# Nanobody variants modelled against the small CPxCG-related zinc finger protein

Target, the small CPxCG-related zinc finger protein: MDQMDFSAIRHRVKLLEDTGRSRLFENRDAVACPVCGQPFDQALVSRNDTEQLAPDAGLSLCLHRGTDRMVVFTHADDS

Starting nanobody, numbered sequentially along the chain: EVQLVESGGGLVQAGGSLRLSCAASGRTSSLDAMGWFRQAPGKERTFVARIFLRLGIKYYADSVKGRFTISRDNAKNTVYLQMNSLKPEDTAIYYCAALESSLTDPTKYYWGQGTQVTVSS

Folding the sequences together gives this model.
């Protein structure tokens, strides 16, 4: 499974944070999550070996582990 | 429109601890992150810590890693900064900041009025 190319969808997402080793994007255009096929809310793209998360209640996560990075896609559940 | 109110600043001896709080009110559902910056006299405001609210991801300036911890309450318009092992260099006005993402505008920051932290040697 090839990893998603965020530069190809740059006009459909907003960059919220870039630390050099990680980027956090907000979906602005209902881009489909490559893991589940549903639109994602945010995407964390990280080259760190580890990440610590404390997701809000009602968030579902899809994880894609790529070659040199991990991507976490968030989804708001209907709760 | 979001209002931020800091509390918890004060005078403390080196090696001591303080806990800052920042309560957000208003249209807080549009906030992506909250955090802390600080400004020492005669210097520019510098980043201290930030938490992204949906994923709970935390970021720290190198000068405070291992000593400061940002956290939030899950009800959740309040963030905290636990400051341990304080040094005179940490003396500054600490500002709460909140990051709002707008569909039509650039990212917007909201700022509190600041709370003074003074660390005596």
């Amino acid at each position: 499974m090839d990893q998603m190319d965020f530069s190809a969808i740059r006009h459909r997402v907003k960059l919220l944070e870039d630390t050099g080793r990680s980027r956090l994007f907000e979906n602005r255009d209902a881009v489909a999550c490559p893991v589940c096929g549903q639109p994602f809310d945010q995407a964390l793209v990280s080259r760190n070996d580890t990440e610590q998360l404390a997701p809000d209640a009602g968030l579902s996560l899809c994880l894609h582990r790529g070659t040199d990075r991990m991507v976490v896609f968030t989804h708001a559940d209907d709760s | 429109e979001v209002q931020l109110v800091e509390s918890g600043g004060g005078l403390v001896q080196a090696g001591g601890s303080l806990r800052l709080s920042c309560a957000a009110s208003g249209r807080t559902s549009s906030l992506d992150a909250m955090g802390w910056f600080r400004q020492a006299p005669g210097k520019e405001r510098t980043f201290v810590a930030r938490i992204f609210l949906r994923l709970g991801i935390k970021y720290y300036a190198d000068s405070v890693k291992g000593r400061f911890t940002i956290s939030r309450d899950n009800a959740k318009n309040t963030v905290y900064l636990q400051m341990n092992s304080l040094k005179p260099e940490d003396t500054a006005i600490y500002y709460c900041a909140a990051l709002e993402s707008s569909l039509t505008d650039p990212t917007k920051y909201y700022w509190g009025q600041g709370t003074q932290v003074t660390v005596s040697s």

All structures were modelled, and every outcome is a prediction drawn from those models rather than a measurement.

## 1. F52→Y + R54→L

The CDR2 changes F52→Y + R54→L left predicted binding about level with the starting design. Y52 kept the phenylalanine's packing against target L16, E17 and L24 and added hydrogen bonds to E17 and the L16 backbone. L54 retained contact with target Q42 and a backbone hydrogen bond to D56, but traded the arginine's salt bridge with target D41 for packing against L59 and T74.

Binder L55 also gained contact with target L53, while framework R72 lost its salt bridge to target D56. Gains and losses may have cancelled, and the starting design remained the parent sequence.

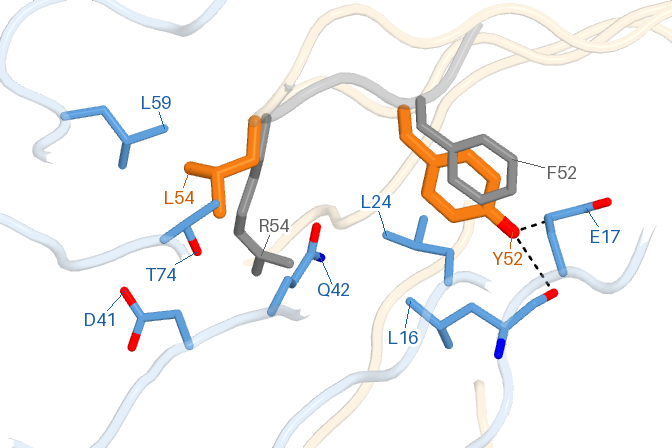
R54→L and F52→Y beside target L16, E17, L24, D41, Q42, L59 and T74, with old side chains in gray, new ones in orange and target residues in blue. Throughout, dashed lines are the polar contacts of just the one model drawn; the description keeps to bonds found in a majority of the models.

## 2. L103→P + D105→G

In CDR3, L103→P + D105→G was computed to be neutral. P103 preserved the backbone hydrogen bond to target R28 but gave up the leucine's packing against it. D105 had made no consistent target contact, and glycine only grazed R28. The leucine's packing thus appeared dispensable, though neither change was kept.

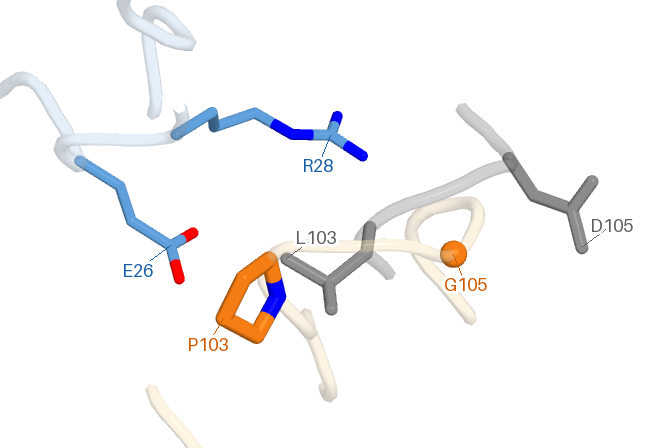
L103→P and D105→G with target E26 and R28.

## 3. F52→Y + R54→L + S102→T + P106→G

The combination F52→Y + R54→L + S102→T + P106→G outperformed the parent sequence in silico. Y52 and L54 made the same contacts as in trial 1. In CDR3, T102 kept the serine's backbone hydrogen bond to target R28, and G106 formed one to target K14, which proline had only brushed. Binder L103 lost its packing against R28.

Because the CDR2 pair had been neutral alone, the gain probably required one or both CDR3 changes. Glycine has a backbone NH and a flexibility that proline lacks, which may have helped the loop settle against the target strand carrying K14. All four changes entered the parent sequence.

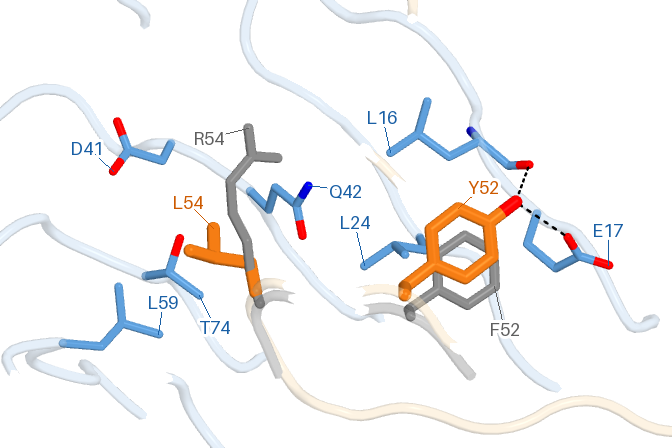
R54→L and F52→Y among target L16, E17, L24, D41, Q42, L59 and T74.

## 4. D105→G

D105→G alone made no clear difference to computed binding. In this parent sequence, position 105 hydrogen-bonded to target K14 through its backbone, which glycine could do equally well. In CDR2, L55 gained contact with target L53 and L54 lost contact with target T74. The aspartate side chain seemed to contribute little here, but it stayed in place.

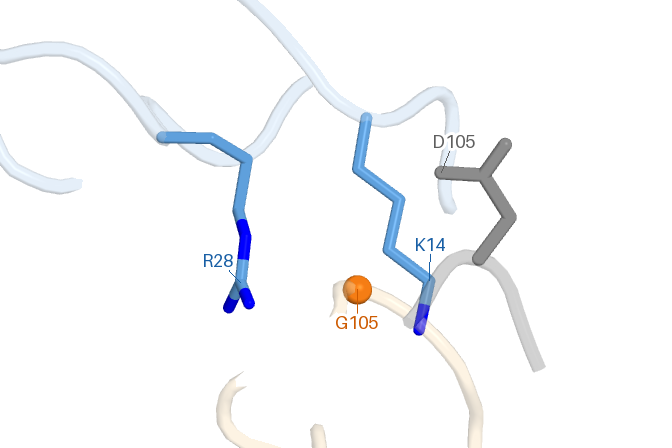
D105→G near target K14 and R28.

## 5. T102→Q

Predicted binding was essentially unchanged by T102→Q. Both residues made a backbone hydrogen bond to target R28, and the longer glutamine found no additional partner. This CDR3 position appeared to act mainly through its main chain, and threonine was retained.

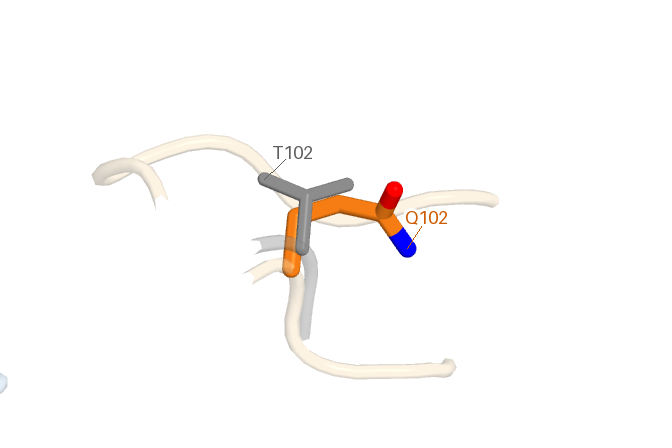
T102→Q, with no target residue close enough to be drawn.

## 6. L103→P + T107→D

Computed binding went up with the CDR3 changes L103→P + T107→D. P103 maintained the backbone hydrogen bond to target R28, and D107, like the threonine before it, lay at the edge of contact with target K14. Binder L55 gained packing against target L53, whereas L54 lost target T74, I57 lost target L24, and D105 lost its backbone hydrogen bond to K14.

These contacts did not readily explain the gain. Proline may have stiffened the loop, and aspartate may have suited the positive charge of K14, but their effects were not separated. Both changes were carried forward.

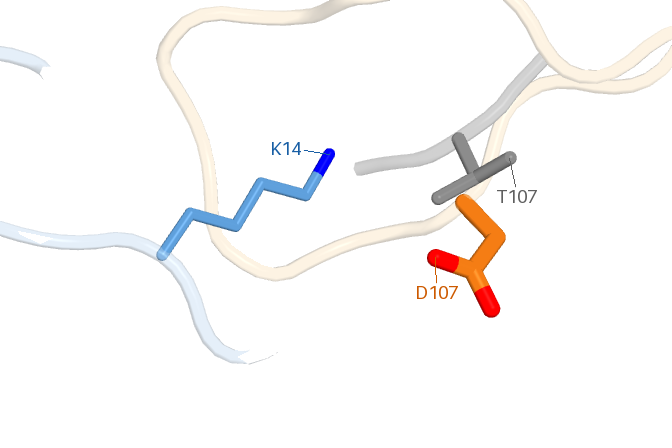
T107→D beside target K14.

## 7. Y52→H + G56→E + G106→A + D107→T

The variant Y52→H + G56→E + G106→A + D107→T underperformed the parent sequence in silico by a wide margin. It could not be placed reliably on the target, so its contacts were unknown.

In the parent sequence, Y52 had packed against target L16, E17 and L24 and hydrogen-bonded to L16 and E17, a role the smaller histidine might not fill. Binder G56 had skimmed target A54, where glutamate would add bulk and charge. G106 had made a backbone hydrogen bond to target K14, and D107 had offered a negative charge nearby. No single change could be blamed, and all were discarded.

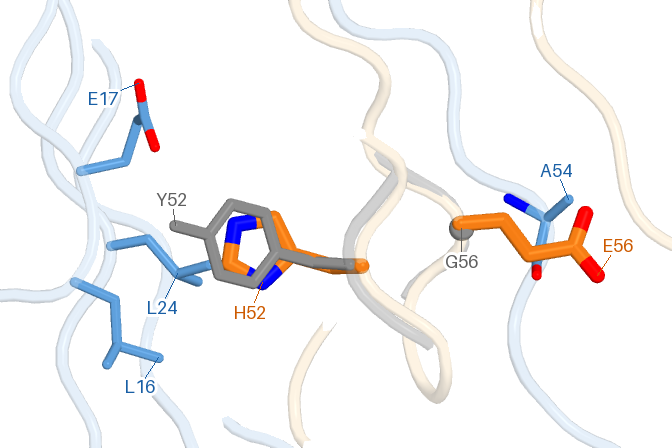
Y52→H and G56→E with target L16, E17, L24 and A54, the variant laid onto the earlier design's pose.

## 8. D105→G

On the current parent sequence, D105→G was predicted to diminish binding. D105 now formed a salt bridge with target R28, whereas glycine made only glancing contact with target K14 and R28. The same change had been neutral in trial 4, when that bridge was absent. The aspartate had apparently become useful after the neighboring changes of trial 6, and it was retained.

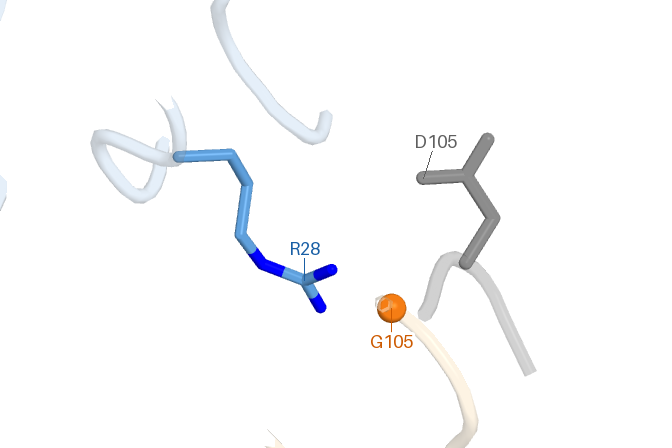
D105→G and target R28, with the old binder laid onto the new pose.

## 9. Y59→L + D105→V

With Y59→L + D105→V, predicted binding was far weaker, and modelling gave no dependable bound arrangement. Y59 in CDR2 had rested against target E17 and T19, and leucine offered less reach and no aromatic face. Valine at 105 could not replace the salt bridge to target R28. The drop exceeded that of trial 8, suggesting an added cost from losing the tyrosine, from introducing a branched residue into CDR3, or both. The pair was dropped.

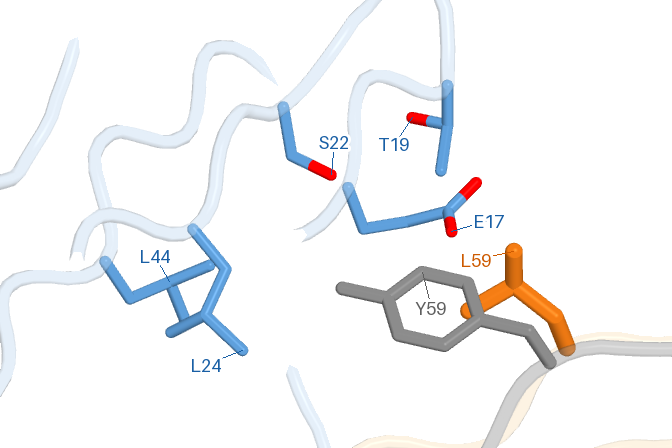
Y59→L with target E17, T19, S22, L24 and L44.

## 10. R50→N + T104→Y

R50→N + T104→Y was computed to be strongly unfavorable, and the variant's position on the target was left unresolved. R50 in CDR2 had formed a salt bridge with target E17, which the short, neutral asparagine could not reproduce. T104 in CDR3 had made a backbone hydrogen bond to target K14, and a bulky tyrosine might have displaced that part of the loop. Either could have caused the decline, and the parent sequence stood.

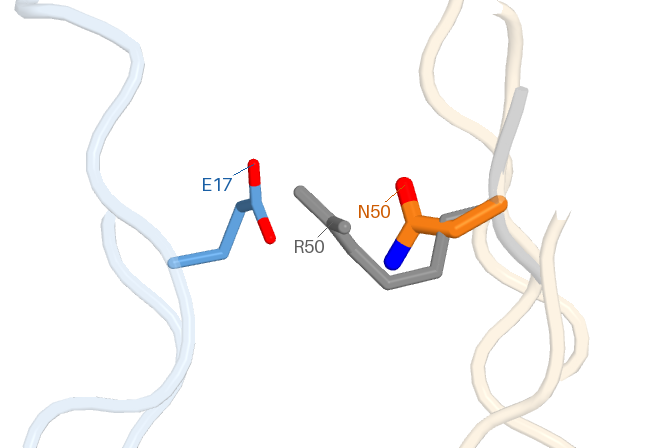
R50→N and target E17, with the variant laid onto the earlier design's pose.

## 11. K58→T

K58→T was predicted to boost binding. Neither lysine nor threonine at this CDR2 position engaged the target consistently, so the contacts offered no explanation. An indirect effect on the neighboring interface residues, binder I57 and Y59, was possible. The change joined the parent sequence.

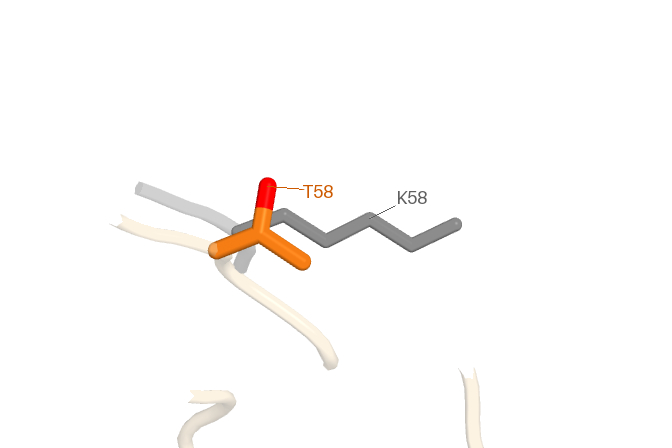
K58→T, with no target residue near enough to appear.

## 12. D32→H

The CDR1 variant D32→H performed about as well as the parent sequence in silico. Histidine removed a negative charge close to target E26 and made contact with target L16. Binder L54 regained target T74, and S101 and the T102 backbone formed hydrogen bonds to target K14. However, binder Y52 lost its packing against L16, and D105 lost its salt bridge with target R28. Any relief of charge repulsion may have been offset by these losses, and D32 was kept.

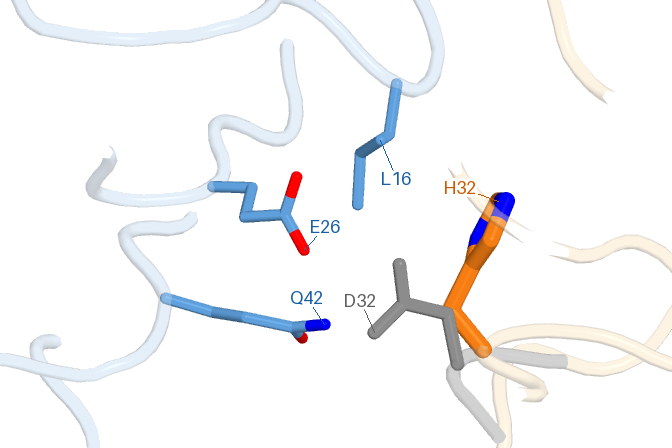
D32→H with target L16, E26 and Q42.

## 13. L55→V

Computed binding went down sharply with L55→V, and no trustworthy complex emerged. L55 in CDR2 had nestled against target L53 and T74 while making a backbone-to-backbone hydrogen bond with target A54. Valine is also hydrophobic, but it is shorter and branches closer to the main chain. It may have failed to fill the site or disturbed the backbone pairing. Leucine remained in the parent sequence.

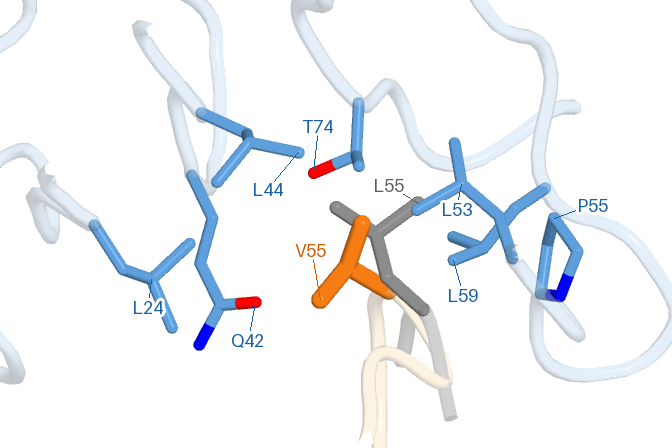
L55→V amid target L24, Q42, L44, L53, P55, L59 and T74.

## 14. R50→I + D105→Y

Predicted binding was much weaker for R50→I + D105→Y. The salt bridges from R50 to target E17 and from D105 to target R28 both disappeared. I50 found no lasting contact, and Y105 only skirted target H11, K14 and R28.

The nanobody also shifted on the target, losing the hydrogen bonds from T102 and T104 to target K14 and from P103 to target R28. This suggested that one or both charge pairs had helped hold CDR3 in register. Neither change was adopted.

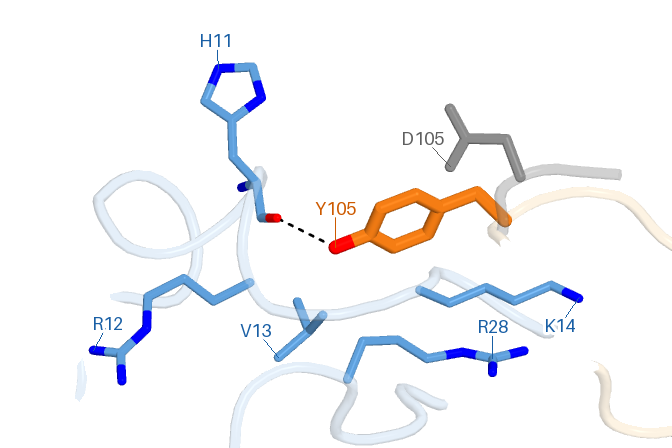
D105→Y with target H11, R12, V13, K14 and R28.

## 15. S101→T

In CDR3, S101→T underperformed the parent sequence in silico. Serine had hydrogen-bonded to target E26, but threonine made only marginal contact despite also carrying a hydroxyl. Binder T102 and T104 lost their hydrogen bonds to target K14 as well. The added methyl branch may have distorted the loop, and the change was not kept.

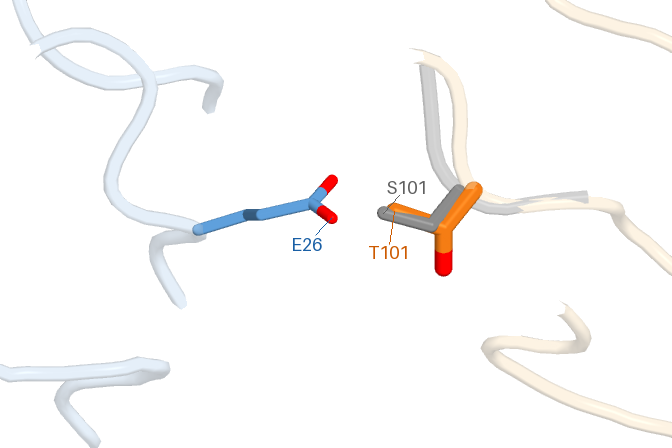
S101→T beside target E26.

## 16. S101→K

S101→K was computed to be favorable. Lysine replaced the serine's hydrogen bond to target E26 with packing against that residue, and the losses at target K14 seen with threonine did not recur. Although no salt bridge was modelled, a long, positively charged side chain plausibly suited a site where target E26 lay close to binder D32. K101 was carried forward.

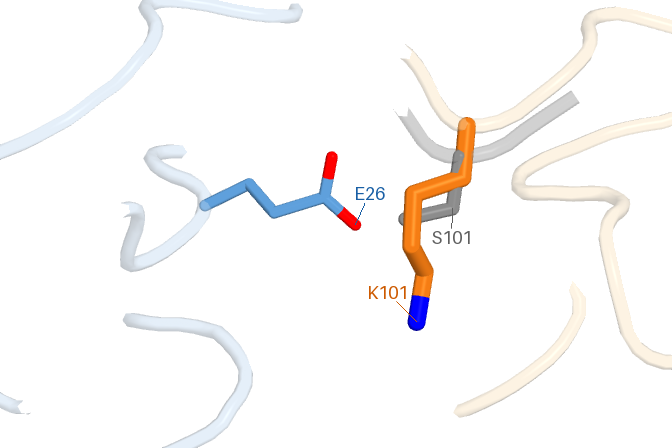
S101→K beside target E26.

## 17. L53→R

Changing the binder's CDR2 with L53→R made predicted binding weaker. Leucine had only brushed target D56, and arginine stayed at the fringe of target Q42 and D56 without forming a salt bridge. Binder L54 gained contact with target D41 and a backbone hydrogen bond to D56, and framework R72 regained its salt bridge to D56. These added contacts did not account for the decline, and the parent sequence was retained.

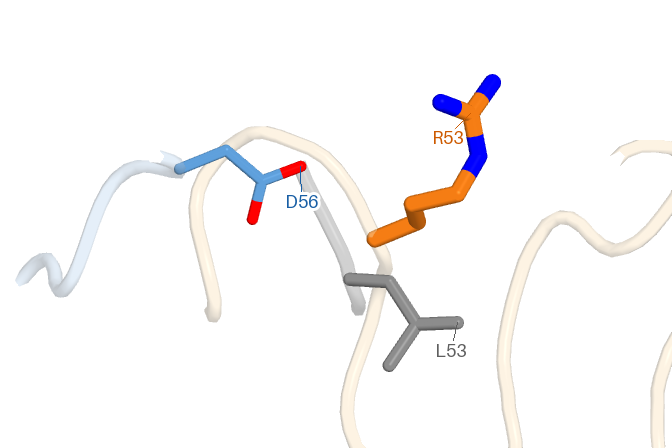
Binder L53→R near target D56.

## Best design and target preferences

The best design, from trial 16, carried F52→Y + R54→L + K58→T + S101→K + S102→T + L103→P + P106→G + T107→D. It far outperformed the starting design in silico, and its interface was modelled with confidence.

Final sequence: EVQLVESGGGLVQAGGSLRLSCAASGRTSSLDAMGWFRQAPGKERTFVARIYLLLGITYYADSVKGRFTISRDNAKNTVYLQMNSLKPEDTAIYYCAALEKTPTDGDKYYWGQGTQVTVSS

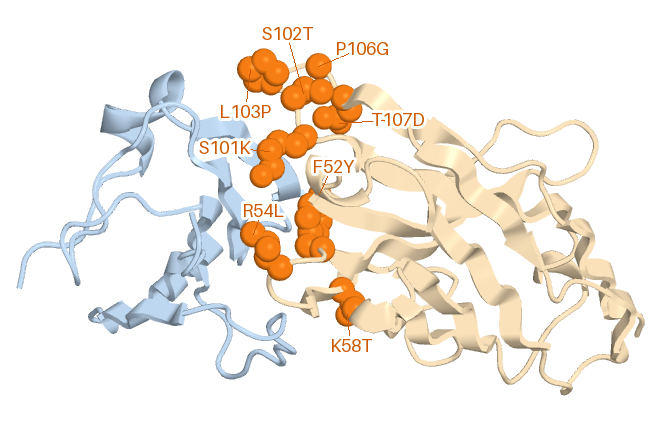
The whole final complex, with the target in pale blue, the binder in pale orange and side chains that differ from the start as orange spheres.

In CDR2, the predictions favored aromatic and aliphatic side chains against the target's strands and adjoining loop. Binder Y52 covered target L16, E17 and L24, Y59 lay against E17 and T19, and R50 paired with E17. Binder L54, L55 and I57 together contacted target L24, Q42, L44, L53, L59 and T74, with backbone hydrogen bonds to A54 and D56. Full leucine length at 55 had the clearest support, while the evidence for R50, Y52 and Y59 came from combined changes. Threonine was preferred to lysine at 58, away from direct contact.

In CDR3, the predictions favored complementary charges and a backbone able to hydrogen-bond to the target. K101 lay against target E26, and in the final model D105 and D107 formed salt bridges with target R28 and K14, respectively. Binder T102, T104 and G106 hydrogen-bonded to K14, and P103 to R28.

The predictions argued against valine at binder position 55, threonine at 101, arginine at 53 and the removal of D105 once it paired with target R28. Variants that replaced R50, Y52 or Y59 with smaller residues, always alongside other changes, were also strongly disfavored.